A tryptophan near the C-terminus of the target, with a tyrosine beside it, forms an aromatic landmark on a largely helical site. The target is a PadR N-terminal domain-containing transcription regulator from a Candidatus Aenigmatarchaeota archaeon, and the design is an 89-residue minibinder. All structures and outcomes here come from computation, not from measurement.

Target sequence: MFTLTELEKTVLLAVLVFAKGSLTTYITEQQLTVKFPIRKKILVREALKDLTKANLLEKDKKQQKYKLTKEGQQHASKLLHQGAKLWYLK

Starting binder: SEESAEELREAIKEITSALGADISDEELEEIKKKMEKRLKELKKLFEENPDDEETFYKIMWIEFMIEFFSFILEMRKKAKEEEEEEEEQ

Initially, the binder's third helix supplies most of the interface, laying Met60, Trp61, Phe64 and Phe68 along target Thr10, Leu13 and Val17. Its second helix meets target Trp87 and Tyr88, and its first reaches the loop around target Thr24.

With K34W/M60D, the starting design is predicted to remain the better binder by far. Binder Met60 originally lies against target Thr10, Lys35 and Phe36, whereas binder Lys34 only grazes target Tyr88. The variant cannot be placed reliably, so its contacts are unknown. Burying a carboxylate where methionine sat is a plausible cost, although the tryptophan may contribute.

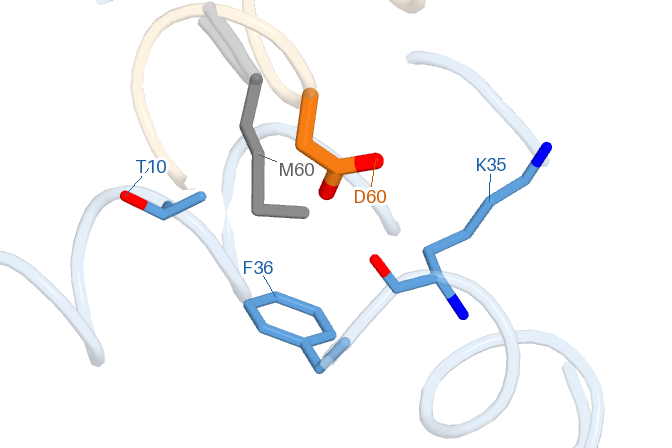
M60D is shown near target Thr10, Lys35 and Phe36, with the variant laid onto the earlier pose, the old side chain gray, the new one orange and target residues blue. These views use one predicted model apiece and draw its polar contacts as dashes; some don't hold up in repeat predictions, and the text doesn't count them.

The computed effect of K58F/F71Y on binding is roughly neutral, and neither swap is kept. Binder position 58 rests on target Trp87 as either lysine or phenylalanine, and the ring at binder position 71 stays against target Lys20 after gaining a hydroxyl. Neither side chain finds a new partner.

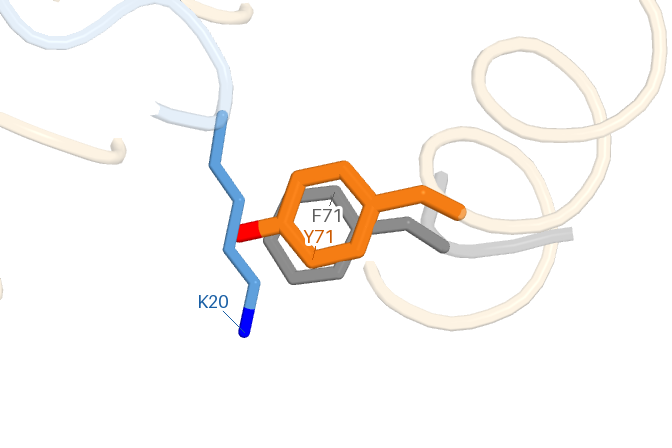
F71Y is shown beside target Lys20.

For W61R/F64M, the predicted verdict is a greatly improved binder, which becomes the running best. Binder Arg61 preserves the tryptophan's packing against target Lys9, Thr10 and Leu13 and its hydrogen bond to Thr10. It gives up target Leu79 but adds a salt bridge to target Glu6 and a hydrogen bond to that residue's backbone. Binder Met64 keeps target Thr10, Leu13 and Ala14 while losing Phe18. Arginine seems suited to a spot with nonpolar surface for its stem and an acid for its tip, but the gain belongs to both swaps together.

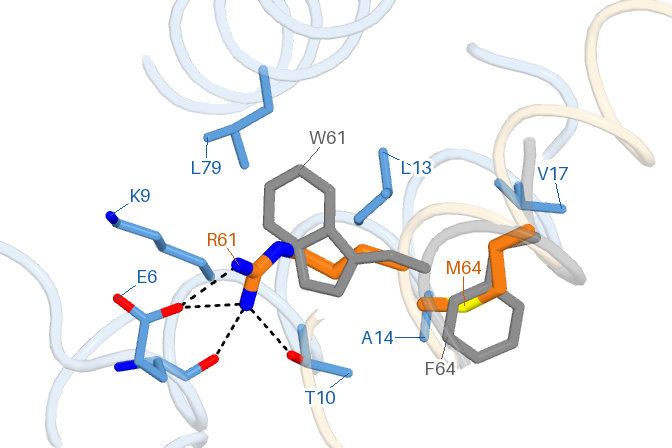
W61R and F64M are shown among target Glu6, Lys9, Thr10, Leu13, Ala14, Val17 and Leu79.

Next to the running best, E7R/F68T is modelled as binding far worse, and it is set aside. In the first helix, binder Glu7 hydrogen-bonds to target Ser22, Leu23 and Thr24, whereas arginine finds no lasting partner. In the third, threonine keeps only target Leu80 from a surface where binder Phe68 also covers Val17 and Lys20. Lost polar anchoring and lost nonpolar cover could each matter.

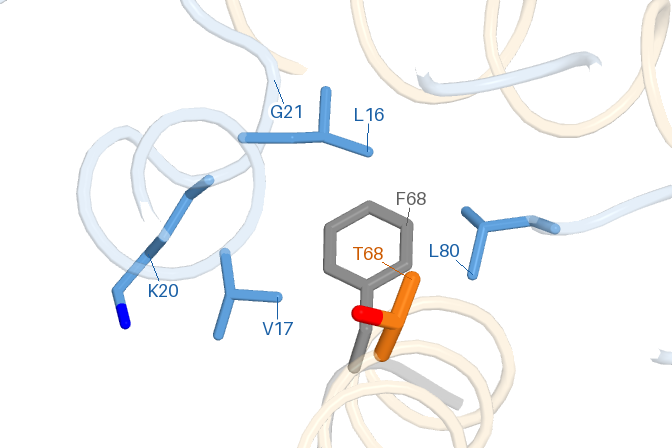
F68T is shown with target Leu16, Val17, Lys20, Gly21 and Leu80.

M64L/F71Y is expected to benefit binding, and both swaps are carried forward. Binder Leu64 holds target Leu13 and Ala14 and trades Thr10 for Val17, while binder Tyr71 remains on target Lys20. Leucine, less flexible than methionine, may fit this aliphatic patch well. The earlier neutral variant containing F71Y points toward position 64 as the source, without isolating it.

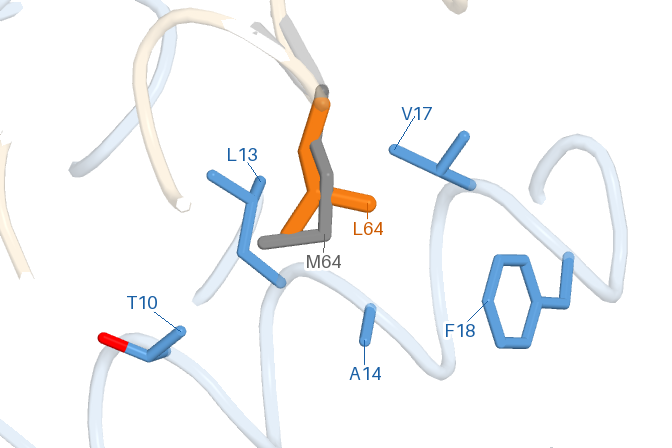
M64L is shown against target Thr10, Leu13, Ala14, Val17 and Phe18.

If E53V/M65L goes ahead, the running best is predicted to be the better binder, so the variant is dropped. Valine cannot form the salt bridge from binder Glu53 to target Lys40 and hardly reaches that lysine. Binder Leu65 retains methionine's contacts with target Leu13 and Leu80 and adds Gly83. With that packing preserved, the missing charge pair is the likelier explanation.

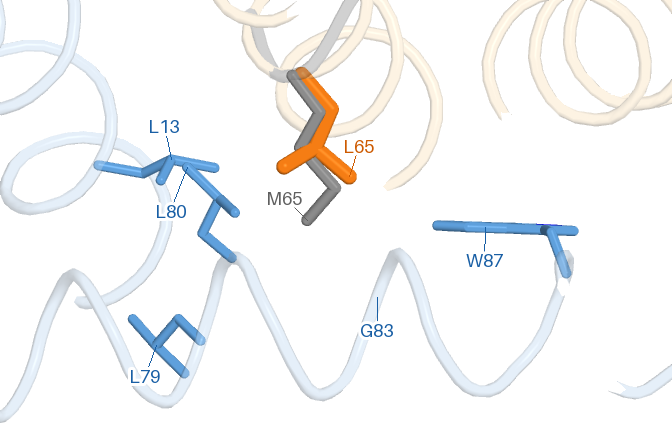
M65L is shown with target Leu13, Leu79, Leu80, Gly83 and Trp87.

E27W/Y57M has an unfavorable computed effect on binding and is not retained. In the second helix, binder Trp27 settles against target Tyr88, which the glutamate only brushes. In the third, binder Met57 keeps target Leu7 but exchanges the tyrosine's contact with Glu6 for Thr10, and binder Arg61 loses target Lys9. The tyrosine may help organize this region, though a penalty from the bulky tryptophan cannot be excluded.

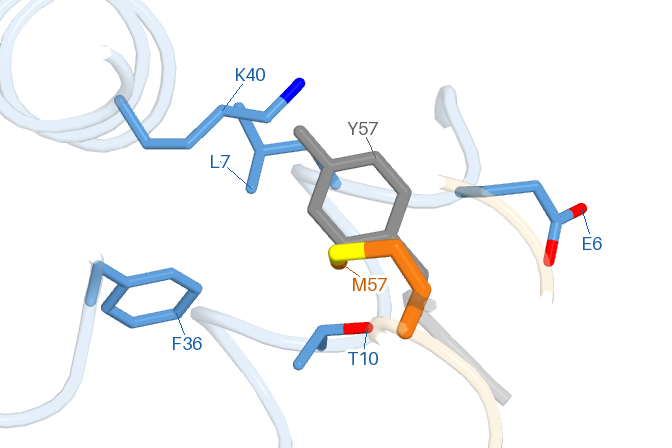
Y57M is shown among target Glu6, Leu7, Thr10, Phe36 and Lys40.

A18L/E54R yields an approximately equivalent binder in the prediction, leaving the running best unchanged. Binder Ala18 scarcely meets target His81, while leucine lies against Ser77 and His81 and hydrogen-bonds to the histidine through its backbone. Binder Arg54 reaches target Glu6, where the original glutamate has no stable contact. The contacts do not explain why these additions bring no gain.

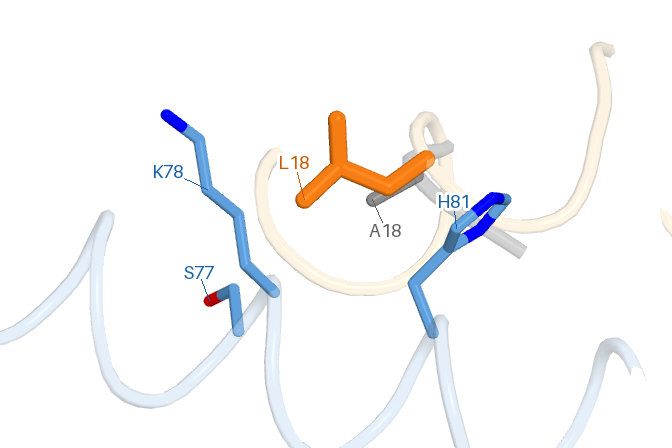
A18L is shown beside target Ser77, Lys78 and His81.

Compared with the running best, K34I/L64I is predicted to bind far worse, and it is discarded. Binder Ile34 keeps the lysine's contact with target Trp87 and adds Tyr88. Binder Ile64 touches target Leu13, Ala14 and Val17 just as leucine does, although binder Glu67 loses Val17. Such modest changes do not account for so large a fall. Isoleucine branches close to the backbone, which may suit either helical position poorly.

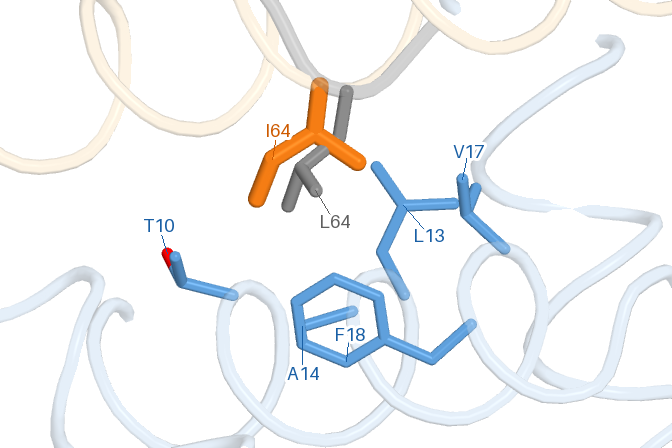
L64I is shown against target Thr10, Leu13, Ala14, Val17 and Phe18.

A18K/R38K is expected to be about neutral for binding and is not adopted. Binder Lys18 reaches target His81 more fully than alanine does, and binder Lys38 takes over the arginine's place on target Trp87. Both basic residues offer a long stem and a positive charge to an aromatic ring, which may make them interchangeable at position 38.

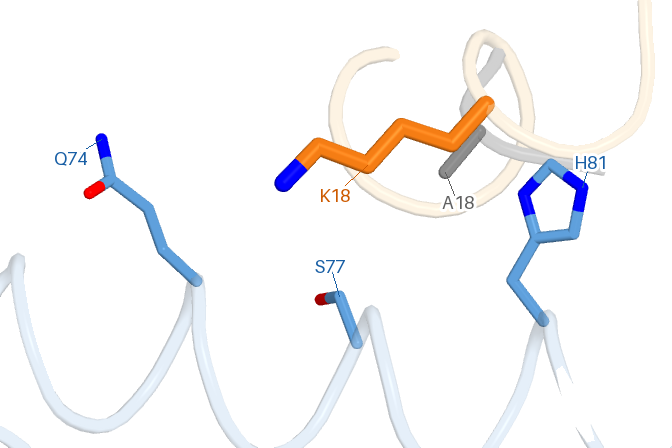
A18K is shown with target Gln74, Ser77 and His81.

With E14D/A18H, the running best is roughly matched in predicted binding and stays in place. Binder Asp14, though shorter than glutamate, maintains the salt bridge to target Lys70. Binder His18 replaces alanine's glancing contact with packing on target Ser77 and His81, and its backbone hydrogen-bonds to the latter. Again, a larger residue here adds contact without an evident advantage.

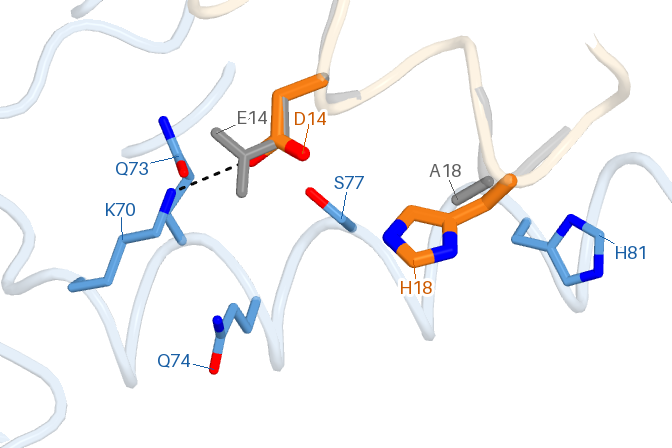
A18H and E14D are shown near target Lys70, Gln73, Gln74, Ser77 and His81.

The modelled effect of E7P/M60A on binding is unfavorable, so neither swap survives. Proline removes the hydrogen bonds from binder Glu7 to target Leu23 and Thr24 and may disturb the first helix. Binder Ala60 only skims target Thr10, whereas methionine covers Thr10 and Phe36. Both positions have appeared in weaker variants before, but their separate costs remain unresolved.

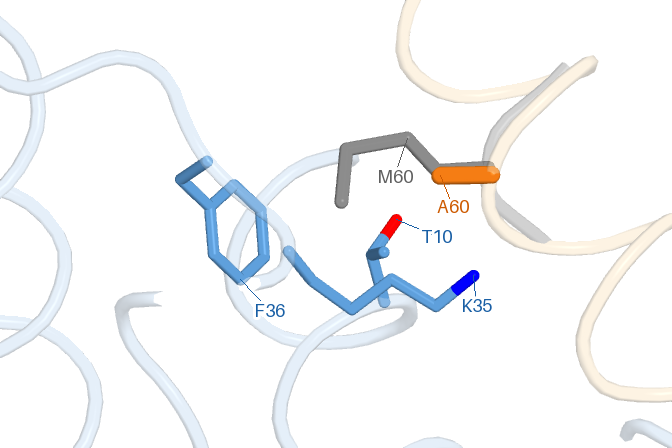
M60A is shown beside target Thr10, Lys35 and Phe36.

For A18L/L19I/A79L, the computed verdict is an improved binder, and it becomes the running best. Binder Leu18 goes beyond alanine's faint touch on target His81 to lie against Gln73 and Ser77, with a backbone hydrogen bond to Ser77. Binder position 19 moves from target His81 to Leu80, a natural partner for isoleucine. Binder position 79 has no persistent target contact before or after. Because A18L earlier appears in a neutral variant, the gain may depend on a joint reseating of the first helix, or on an indirect effect of binder Leu79.

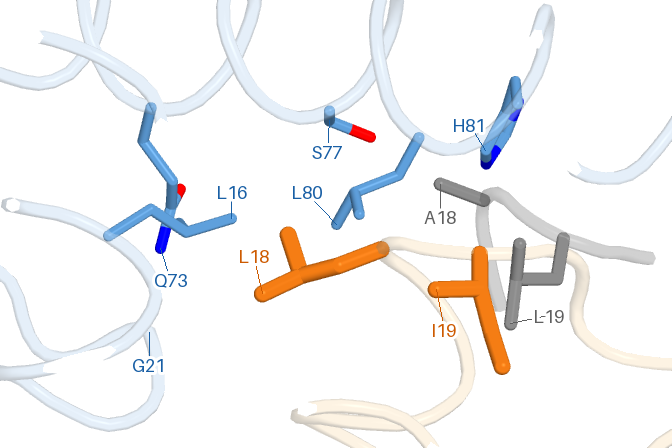
A18L and L19I are shown with target Leu16, Gly21, Gln73, Ser77, Leu80 and His81, with the old binder laid onto the new pose.

Next to this running best, E27D/E53D is predicted to bind about equally well and is not taken up. Shortening binder Glu27 removes its hydrogen bond and packing with target Tyr88. Binder Asp53 keeps the salt bridge to target Lys40 and gains another to Arg39. The changes may offset each other, or both may matter little.

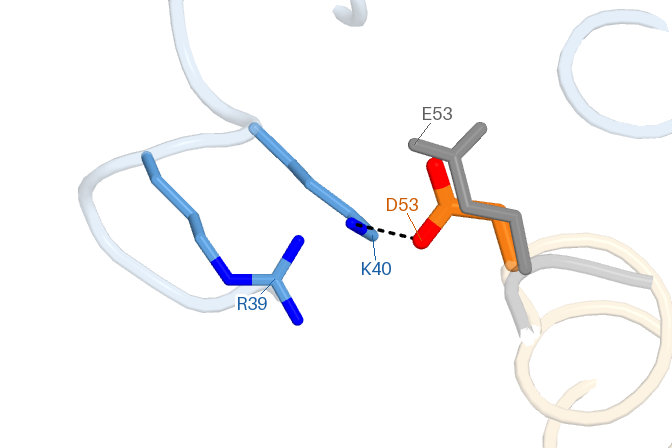
E53D is shown beside target Arg39 and Lys40.

P50E/R61L is expected to be detrimental to binding, and the running best stands. In a binder loop, Glu50 comes just within reach of target Arg39, where proline has no regular contact. Binder Leu61 still meets target Thr10 and Leu13, but loses the arginine's contact with Lys9 and all its polar bonds to Glu6 and Thr10. This supports the inference that nonpolar bulk alone serves position 61 less well, although removing the loop proline could also contribute.

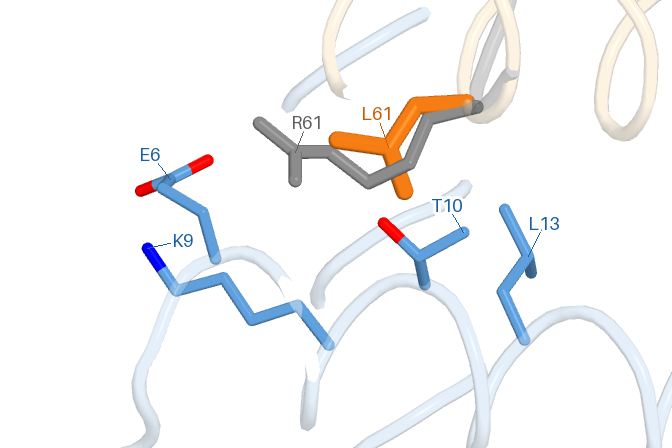
R61L is shown among target Glu6, Lys9, Thr10 and Leu13.

If R38H/P50I goes ahead, predicted binding roughly matches that of the running best, which is retained. Binder His38 lies on target Trp87 as arginine does, and binder position 50 makes no sustained target contact as either proline or isoleucine. The apparent tolerance at 50 makes the loss of Arg61 the more plausible cause of the preceding decline.

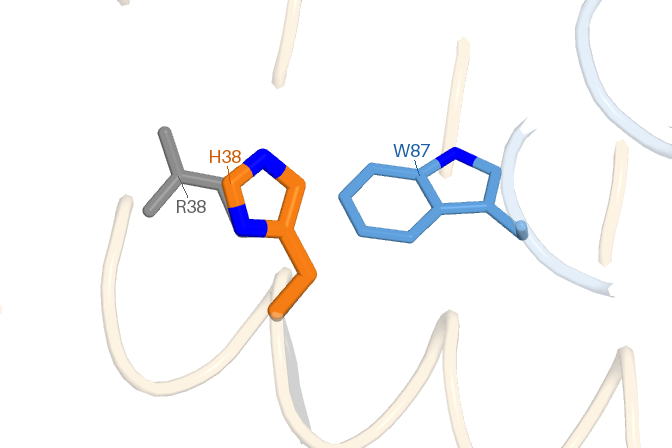
R38H is shown against target Trp87.

The best design overall is therefore the A18L/L19I/A79L variant, which differs from the start by A18L/L19I/W61R/F64L/F71Y/A79L. It is predicted to bind far better than the starting design, and its interface is modelled with confidence.

Final binder: SEESAEELREAIKEITSLIGADISDEELEEIKKKMEKRLKELKKLFEENPDDEETFYKIMRIELMIEFFSYILEMRKKLKEEEEEEEEQ

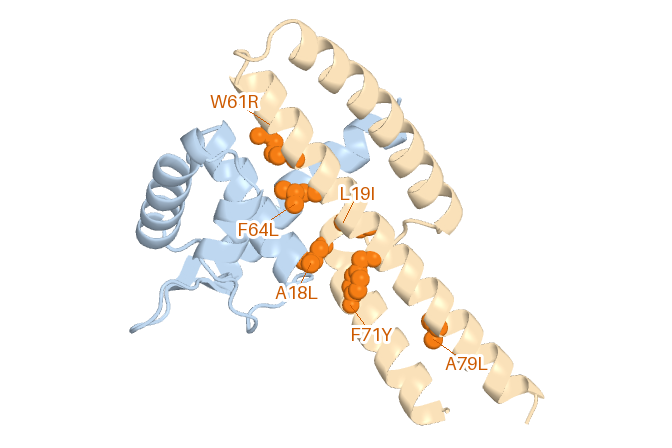
The whole final complex is shown with the target pale blue, the binder pale orange and the side chains that differ from the start as orange spheres.

The predictions favor a binder whose third helix combines a nonpolar core with well-placed charges. At binder position 61 they favor arginine, which lies across target Lys9, Thr10 and Leu13 while pairing with Glu6. At binder position 64 they favor leucine, against target Leu13, Ala14, Val17 and Phe18. Around these, the preferred designs keep methionine at 60 for target Phe36, aromatic rings at 57 and 68 for target Leu7 and Val17 respectively, and an acid of either length at 53 for target Lys40. On the first helix, binder Leu18 and Ile19 meet target Gln73, Ser77 and Leu80 and are favored in combination with binder Leu79. There is more latitude at binder positions 38 and 58, facing target Trp87, and either phenylalanine or tyrosine at 71 can cover target Lys20.

The changes to avoid, each inferred from swaps made in combination, are short or charged side chains at binder position 60, loss of the rings at 57 and 68, aliphatic replacements for the charges at 53 and 61, arginine or proline at 7, and isoleucine at 34 and 64 together. Extra contact at the margins does not by itself promise stronger predicted binding.